The site on this pentatricopeptide repeat-containing protein poses a problem in mixed chemistry: a binder has to cover a helical patch of valine, leucine, methionine and phenylalanine side chains while accommodating the acids and serines beside it.

The target sequence is: MSNDCRNNNIVLNSAIDMLMKFRDVESAECIFDSIKKKNIISYGALMSGYNINSKPWKCFKILEEMKQQGVVLNEHVWNILIGTCSKIDMIRQCQYIIDQIPLHIQNLKQIQISLIHMWVSIDC

The starting design, an 87-residue minibinder, is: MSPDELLEDFKRRLREAKSRKEAVQAMLDFMLSLADMGFPADLIAELTLILYYKIYLGLDPNEEGYDLEEVLRRFRRAVEEYRRRNQ

Folding the sequences together gives this model.
Amino acid sequence: MSNDCRNNNIVLNSAIDMLMKFRDVESAECIFDSIKKKNIISYGALMSGYNINSKPWKCFKILEEMKQQGVVLNEHVWNILIGTCSKIDMIRQCQYIIDQIPLHIQNLKQIQISLIHMWVSIDC
Amino acid sequence: MSPDELLEDFKRRLREAKSRKEAVQAMLDFMLSLADMGFPADLIAELTLILYYKIYLGLDPNEEGYDLEEVLRRFRRAVEEYRRRNQ
Repeated sequence: MSNDCRNNNIVLNSAIDMLMKFRDVESAECIFDSIKKKNIISYGALMSGYNINSKPWKCFKILEEMKQQGVVLNEHVWNILIGTCSKIDMIRQCQYIIDQIPLHIQNLKQIQISLIHMWVSIDC
Repeated sequence: MSPDELLEDFKRRLREAKSRKEAVQAMLDFMLSLADMGFPADLIAELTLILYYKIYLGLDPNEEGYDLEEVLRRFRRAVEEYRRRNQ
């Protein structure tokens, strides 16, 4: 692989993020599918885009793909998933996902704030 | 193909696209070709998406806060830098 694979991913991930902001989910999905070697930024852009576009349930499909590909979730992606849980009425699935957050991630200030907001949102 | 020829080919493919899939393929080909030539990723993404929205979707980039003329000026400078690297 040439150095161009990294630059290509940066460009394509930026396109996904911009297309999702314009609510063009289908084009963003086409770009995502064309990425040969997806990285954590690619998955985050797609999942954040689904949340913004009122399709949070699609994030669970992406999470499964990340697990199959052996991608380790970082703080950013966990924060996106907490946001997904705030938007979806699937409490058992959300609890299952929240229980999987590694302790060192769960202790981060931003993660704790996001969890509080999520629980307040669900309690309504 | 030179960067200028790639740009004109991209515009043509956007005008001729009969489906979203064809337009997205044109975007992929253009973005990846410029990335291979070492163009800045932010410039590639901005130019590509502005033209996609303007030409394929028929939207006005200025209403979305994008200045196409400024982006095109940046592209022309990048083309000159590319030519100097490859003389």

Every structure and change in binding here comes from a computational prediction, with nothing measured. The binder meets the target through its second and third helices and a following loop. Each variant is built on the best design so far, the parent, and compared with it.

The first edit, L49I, is in helix 3, where the leucine rests against target A15, M18 and L19. Introduced into this binder, it greatly improves predicted binding. The isoleucine touches target M18, L19 and F22, while binder A45 and E46 pick up target S14 and M18, respectively. Branching nearer the backbone may let the whole helix seat better. This variant becomes the parent.

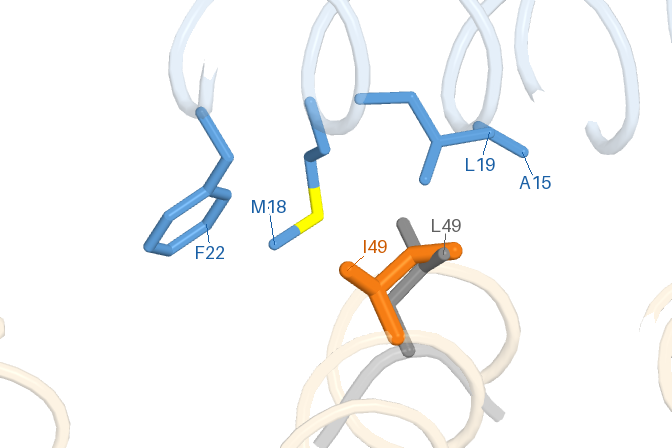
L49I beside target A15, M18, L19 and F22, with the old side chain gray, the new one orange and target residues blue. Here and below, any dashes link polar atoms that lie close in one sampled model; the discussion ignores those that don't recur across predictions.

E63T changes a loop glutamate that has no consistent contact with the target. Predicted affinity is improved, and the edit is carried forward. The threonine finds no steady partner either, so the contacts do not explain the gain.

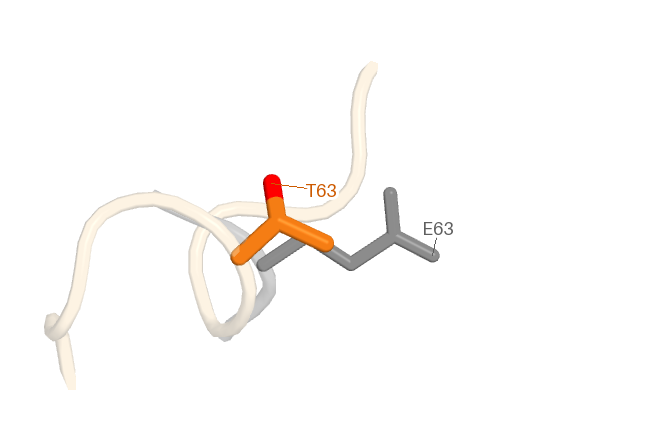
E63T, with no target residue near enough to draw.

D36I replaces a helix 2 aspartate lying near the like charge of target D4. Make this edit and you get a decline in modelled binding. The isoleucine only grazes target N7, and binder R20 loses its packing against target S27. Removing a repulsion ought to help, but a greasy side chain may be poorly suited to this polar edge. The aspartate stays.

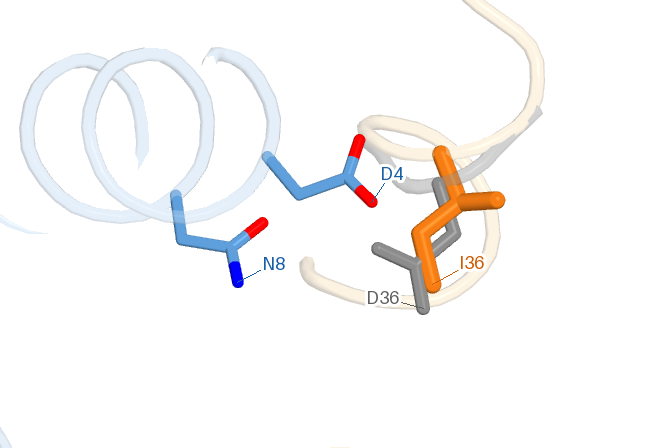
D36I with target D4 and N8.

L28I + Y53R alters a helix 2 leucine that contacts target I31 and S34, and a helix 3 tyrosine that leans on target F22. Together they improve predicted binding. Binder I28 now meets target L12, R53 keeps the contact with target F22, and binder I50 gains target M18, although some helix 2 contacts with target S27 and N7 go. The helices seem to settle a little differently, and neither edit can be credited alone. Both join the parent.

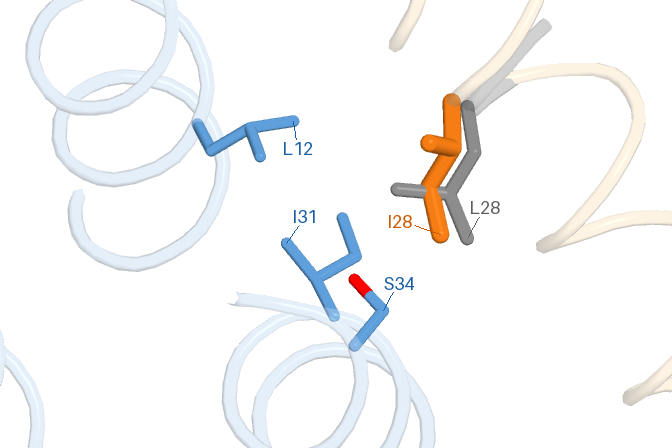
L28I with target L12, I31 and S34.

R20K + Y52L involves the polar end of the site. Binder R20, in helix 2, forms salt bridges with target D24 and E26; binder Y52, in helix 3, lies against target L19 and S27; and both hydrogen-bond to that serine. Computed affinity for the pair is compromised. The lysine keeps the salt bridges and its hydrogen bond, but the leucine only brushes target L19, D24 and S27. Losing the tyrosine's reach and hydroxyl is a plausible cause, though the edits are not separated here. Neither is kept.

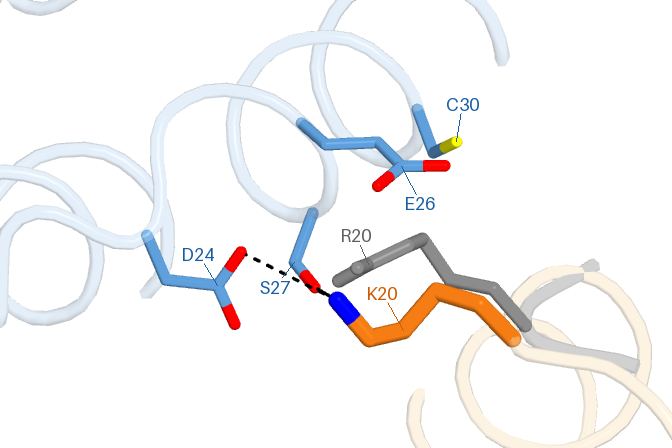
R20K with target D24, E26, S27 and C30.

Y52H changes only that tyrosine, the partner of target L19 and S27. What you get is essentially no shift in predicted binding, and the parent stands. The histidine makes glancing contact with target D24 and S27 and loses the hydrogen bond. That bond therefore looks dispensable, at least when a polar ring fills the position.

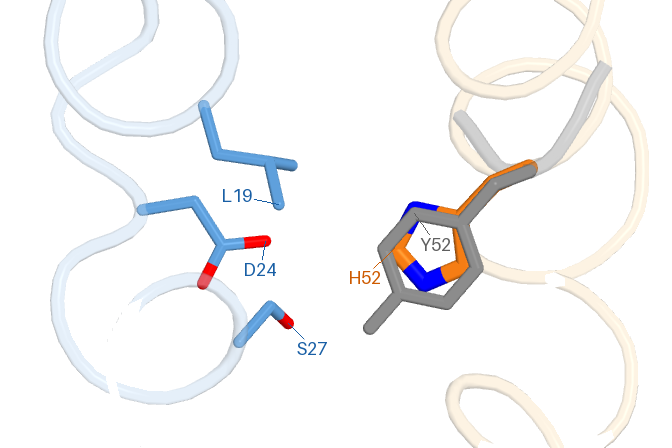
Y52H with target L19, D24 and S27.

R20T removes the arginine that pairs with target D24 and E26. In this binder it has no appreciable effect on modelled binding and is not adopted. The threonine just reaches target S27, and both salt bridges are gone. They probably contribute little on balance, as is common where water competes for charged groups.

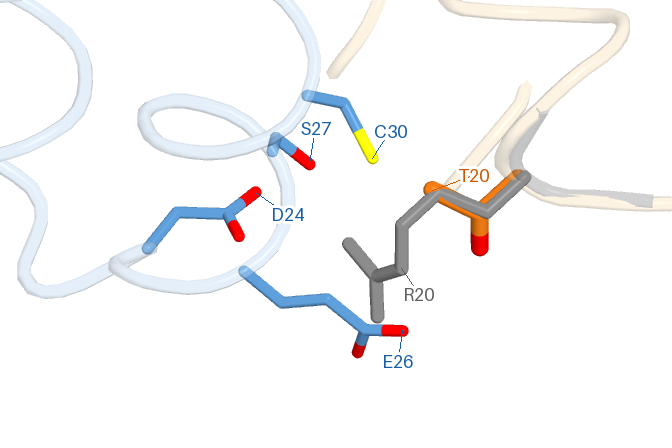
R20T with target D24, E26, S27 and C30.

R53L swaps the helix 3 arginine lying against target F22. Predicted affinity is about unaltered, so the arginine remains. The leucine touches the same ring, although binder I49 loses its own contact with it. An aliphatic surface seems to serve here with or without a charge.

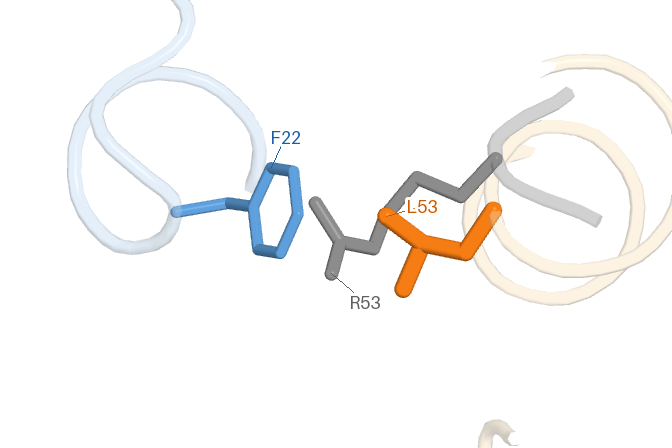
R53L with target F22.

I49L restores leucine where the parent's isoleucine now contacts target A15, M18, L19 and F22. Introduce it and you get a steep decline in predicted binding. The leucine keeps the first three but misses the phenylalanine, and binder I50 comes off target M18. Since the two side chains are isomers, the preference is presumably one of shape.

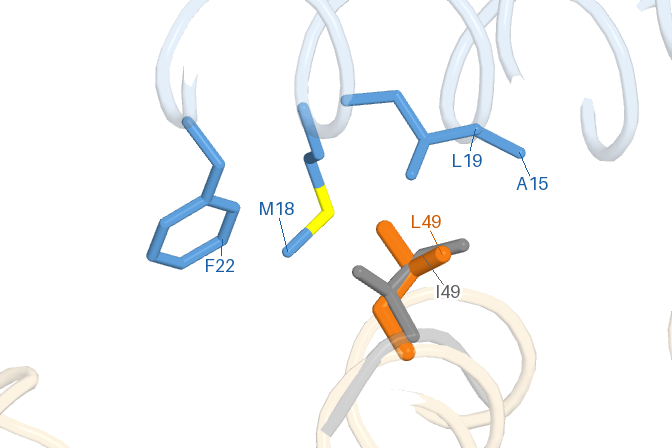
I49L with target A15, M18, L19 and F22.

I49W puts a large ring in place of the same isoleucine, amid the same hydrophobic neighbours. This edit severely impairs computed binding. The tryptophan touches target M18 and F22 but gives up A15 and L19, and binder A41 and I50 lose their contacts. Reaching the phenylalanine is evidently not enough, and the extra bulk may hold helix 3 away from the surface. Isoleucine stays.

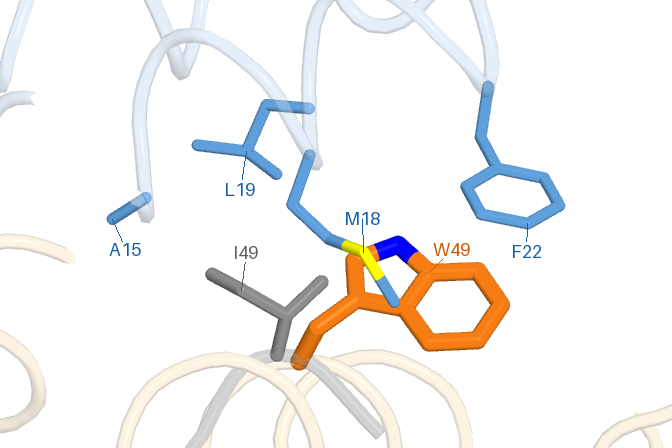
I49W with target A15, M18, L19 and F22.

L32I changes a helix 2 leucine that sits against target N8 and L12. Expected affinity is much the same, and the parent is retained. The isoleucine keeps only the asparagine contact, which suggests that this position is fairly indifferent to where the side chain branches.

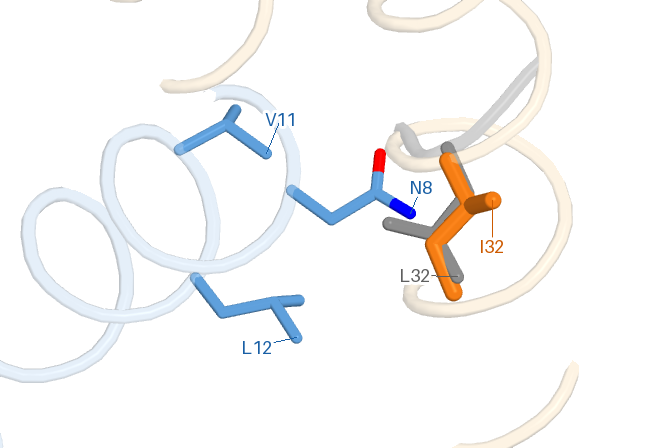
L32I with target N8, V11 and L12.

A45W enlarges the helix 3 alanine that faces target S14. The result is a large drop in predicted binding, and the edit is discarded. The tryptophan touches target S14 and M18, but binder A41 loses target V11, and binder E46 and I50 both lose target M18. A small residue here probably allows the close approach on which its neighbours depend.

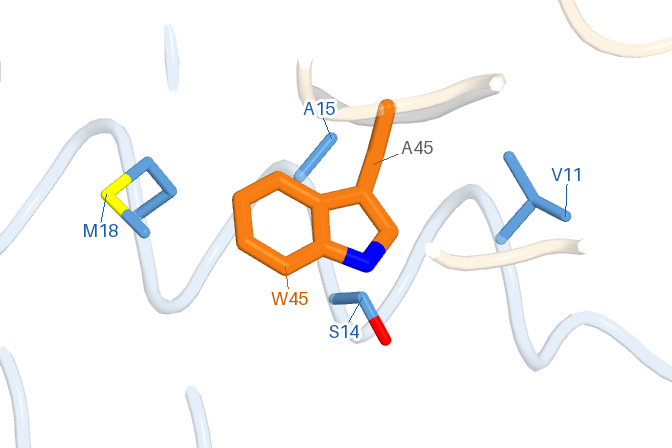
A45W with target V11, S14, A15 and M18.

V24F + I49L combines a change to the helix 2 valine touching target C30 and I31 with replacement of the isoleucine spanning target A15, M18, L19 and F22. The pair greatly impairs modelled binding and is not kept. The binder cannot be placed with confidence, so there are no new contacts to read. I49L was very costly alone and could account for this, leaving the effect of V24F unknown.

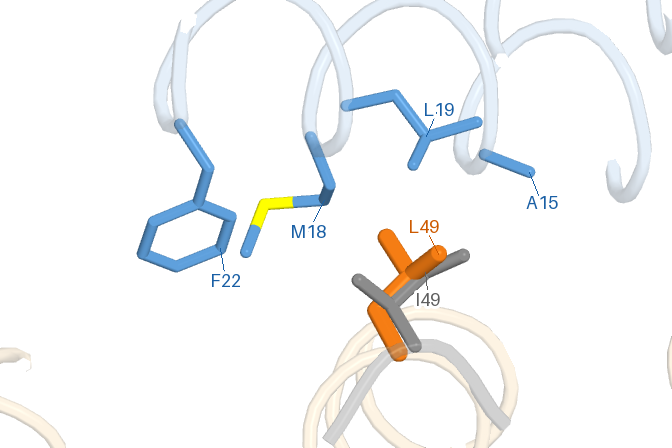
I49L, one edit of the pair, with target A15, M18, L19 and F22.

I44K puts a charge where a helix 3 isoleucine rests on target V11. Predicted affinity is badly compromised, so the parent stays. The lysine scarcely meets the valine, and binder A41 and A45 lose target V11 and S14. A new salt bridge from binder R53 to target D24 does not make up the loss. This end of the helix likely needs a hydrophobic anchor.

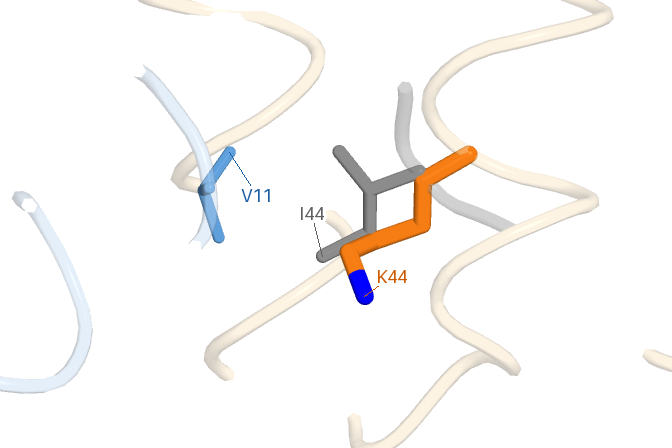
I44K with target V11.

I49W + Y66I replaces the isoleucine contacting target A15, M18, L19 and F22, along with a loop tyrosine lying over target M18 and F22. Introduce both and computed binding falls sharply, so neither goes forward. The tryptophan reaches target M18, L19 and F22, binder I66 keeps only the phenylalanine, and binder A41 and I50 again lose their contacts. This resembles I49W alone, which may be explanation enough.

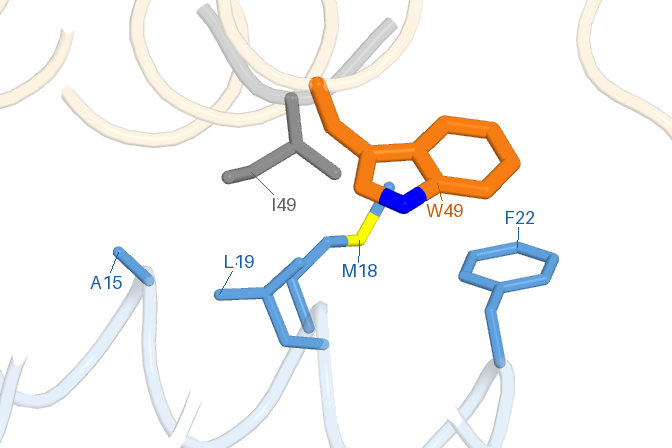
I49W, one edit of the pair, with target A15, M18, L19 and F22.

Y66V shortens that loop tyrosine, the one covering target M18 and F22. In this binder it has little or no effect on predicted binding, and the tyrosine is retained. The valine touches only target F22, while binder R53 gains a salt bridge to target D24. The loop's contact with the methionine may be secondary, or the new bridge may offset its loss.

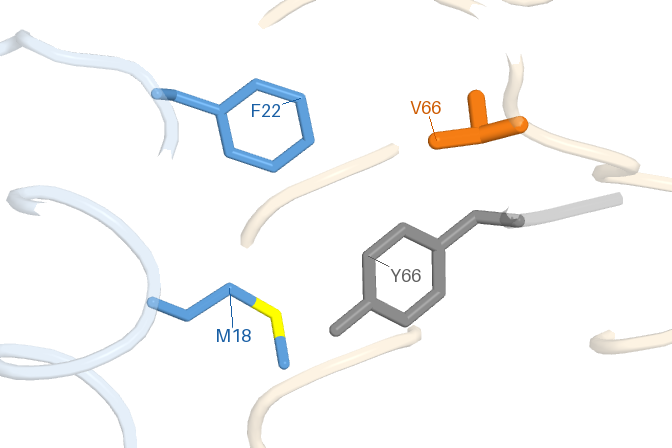
Y66V with target M18 and F22.

The best design overall is L28I + L49I + Y53R + E63T, which has a confidently modelled interface and is predicted to bind far better than the start.

Its sequence is: MSPDELLEDFKRRLREAKSRKEAVQAMIDFMLSLADMGFPADLIAELTIILYRKIYLGLDPNTEGYDLEEVLRRFRRAVEEYRRRNQ

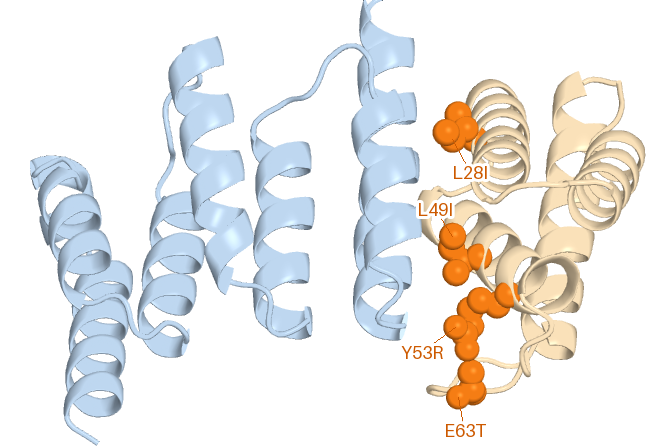
The whole final complex, with the target pale blue, the binder pale orange and side chains that differ from the start as orange spheres.

What the predictions favor is a binder whose helix 3 lies close along target V11, S14, A15, M18, L19 and F22. That means isoleucine at binder position 49, a hydrophobic side chain at 44 and a small one at 45. Helix 2 adds nonpolar cover through binder V24, I28, M31 and L32. Binder I28 and R53 are supported only as a pair, and T63 is favored for no reason visible in the contacts.

The margins are more forgiving: taken singly, threonine at binder position 20, isoleucine at 32, histidine at 52, leucine at 53 and valine at 66 all leave predicted binding about level. The predictions disfavor D36I and the combination R20K + Y52L, and they weigh most heavily against disturbing the seat of helix 3 with lysine at 44, tryptophan at 45, or either leucine or tryptophan at 49.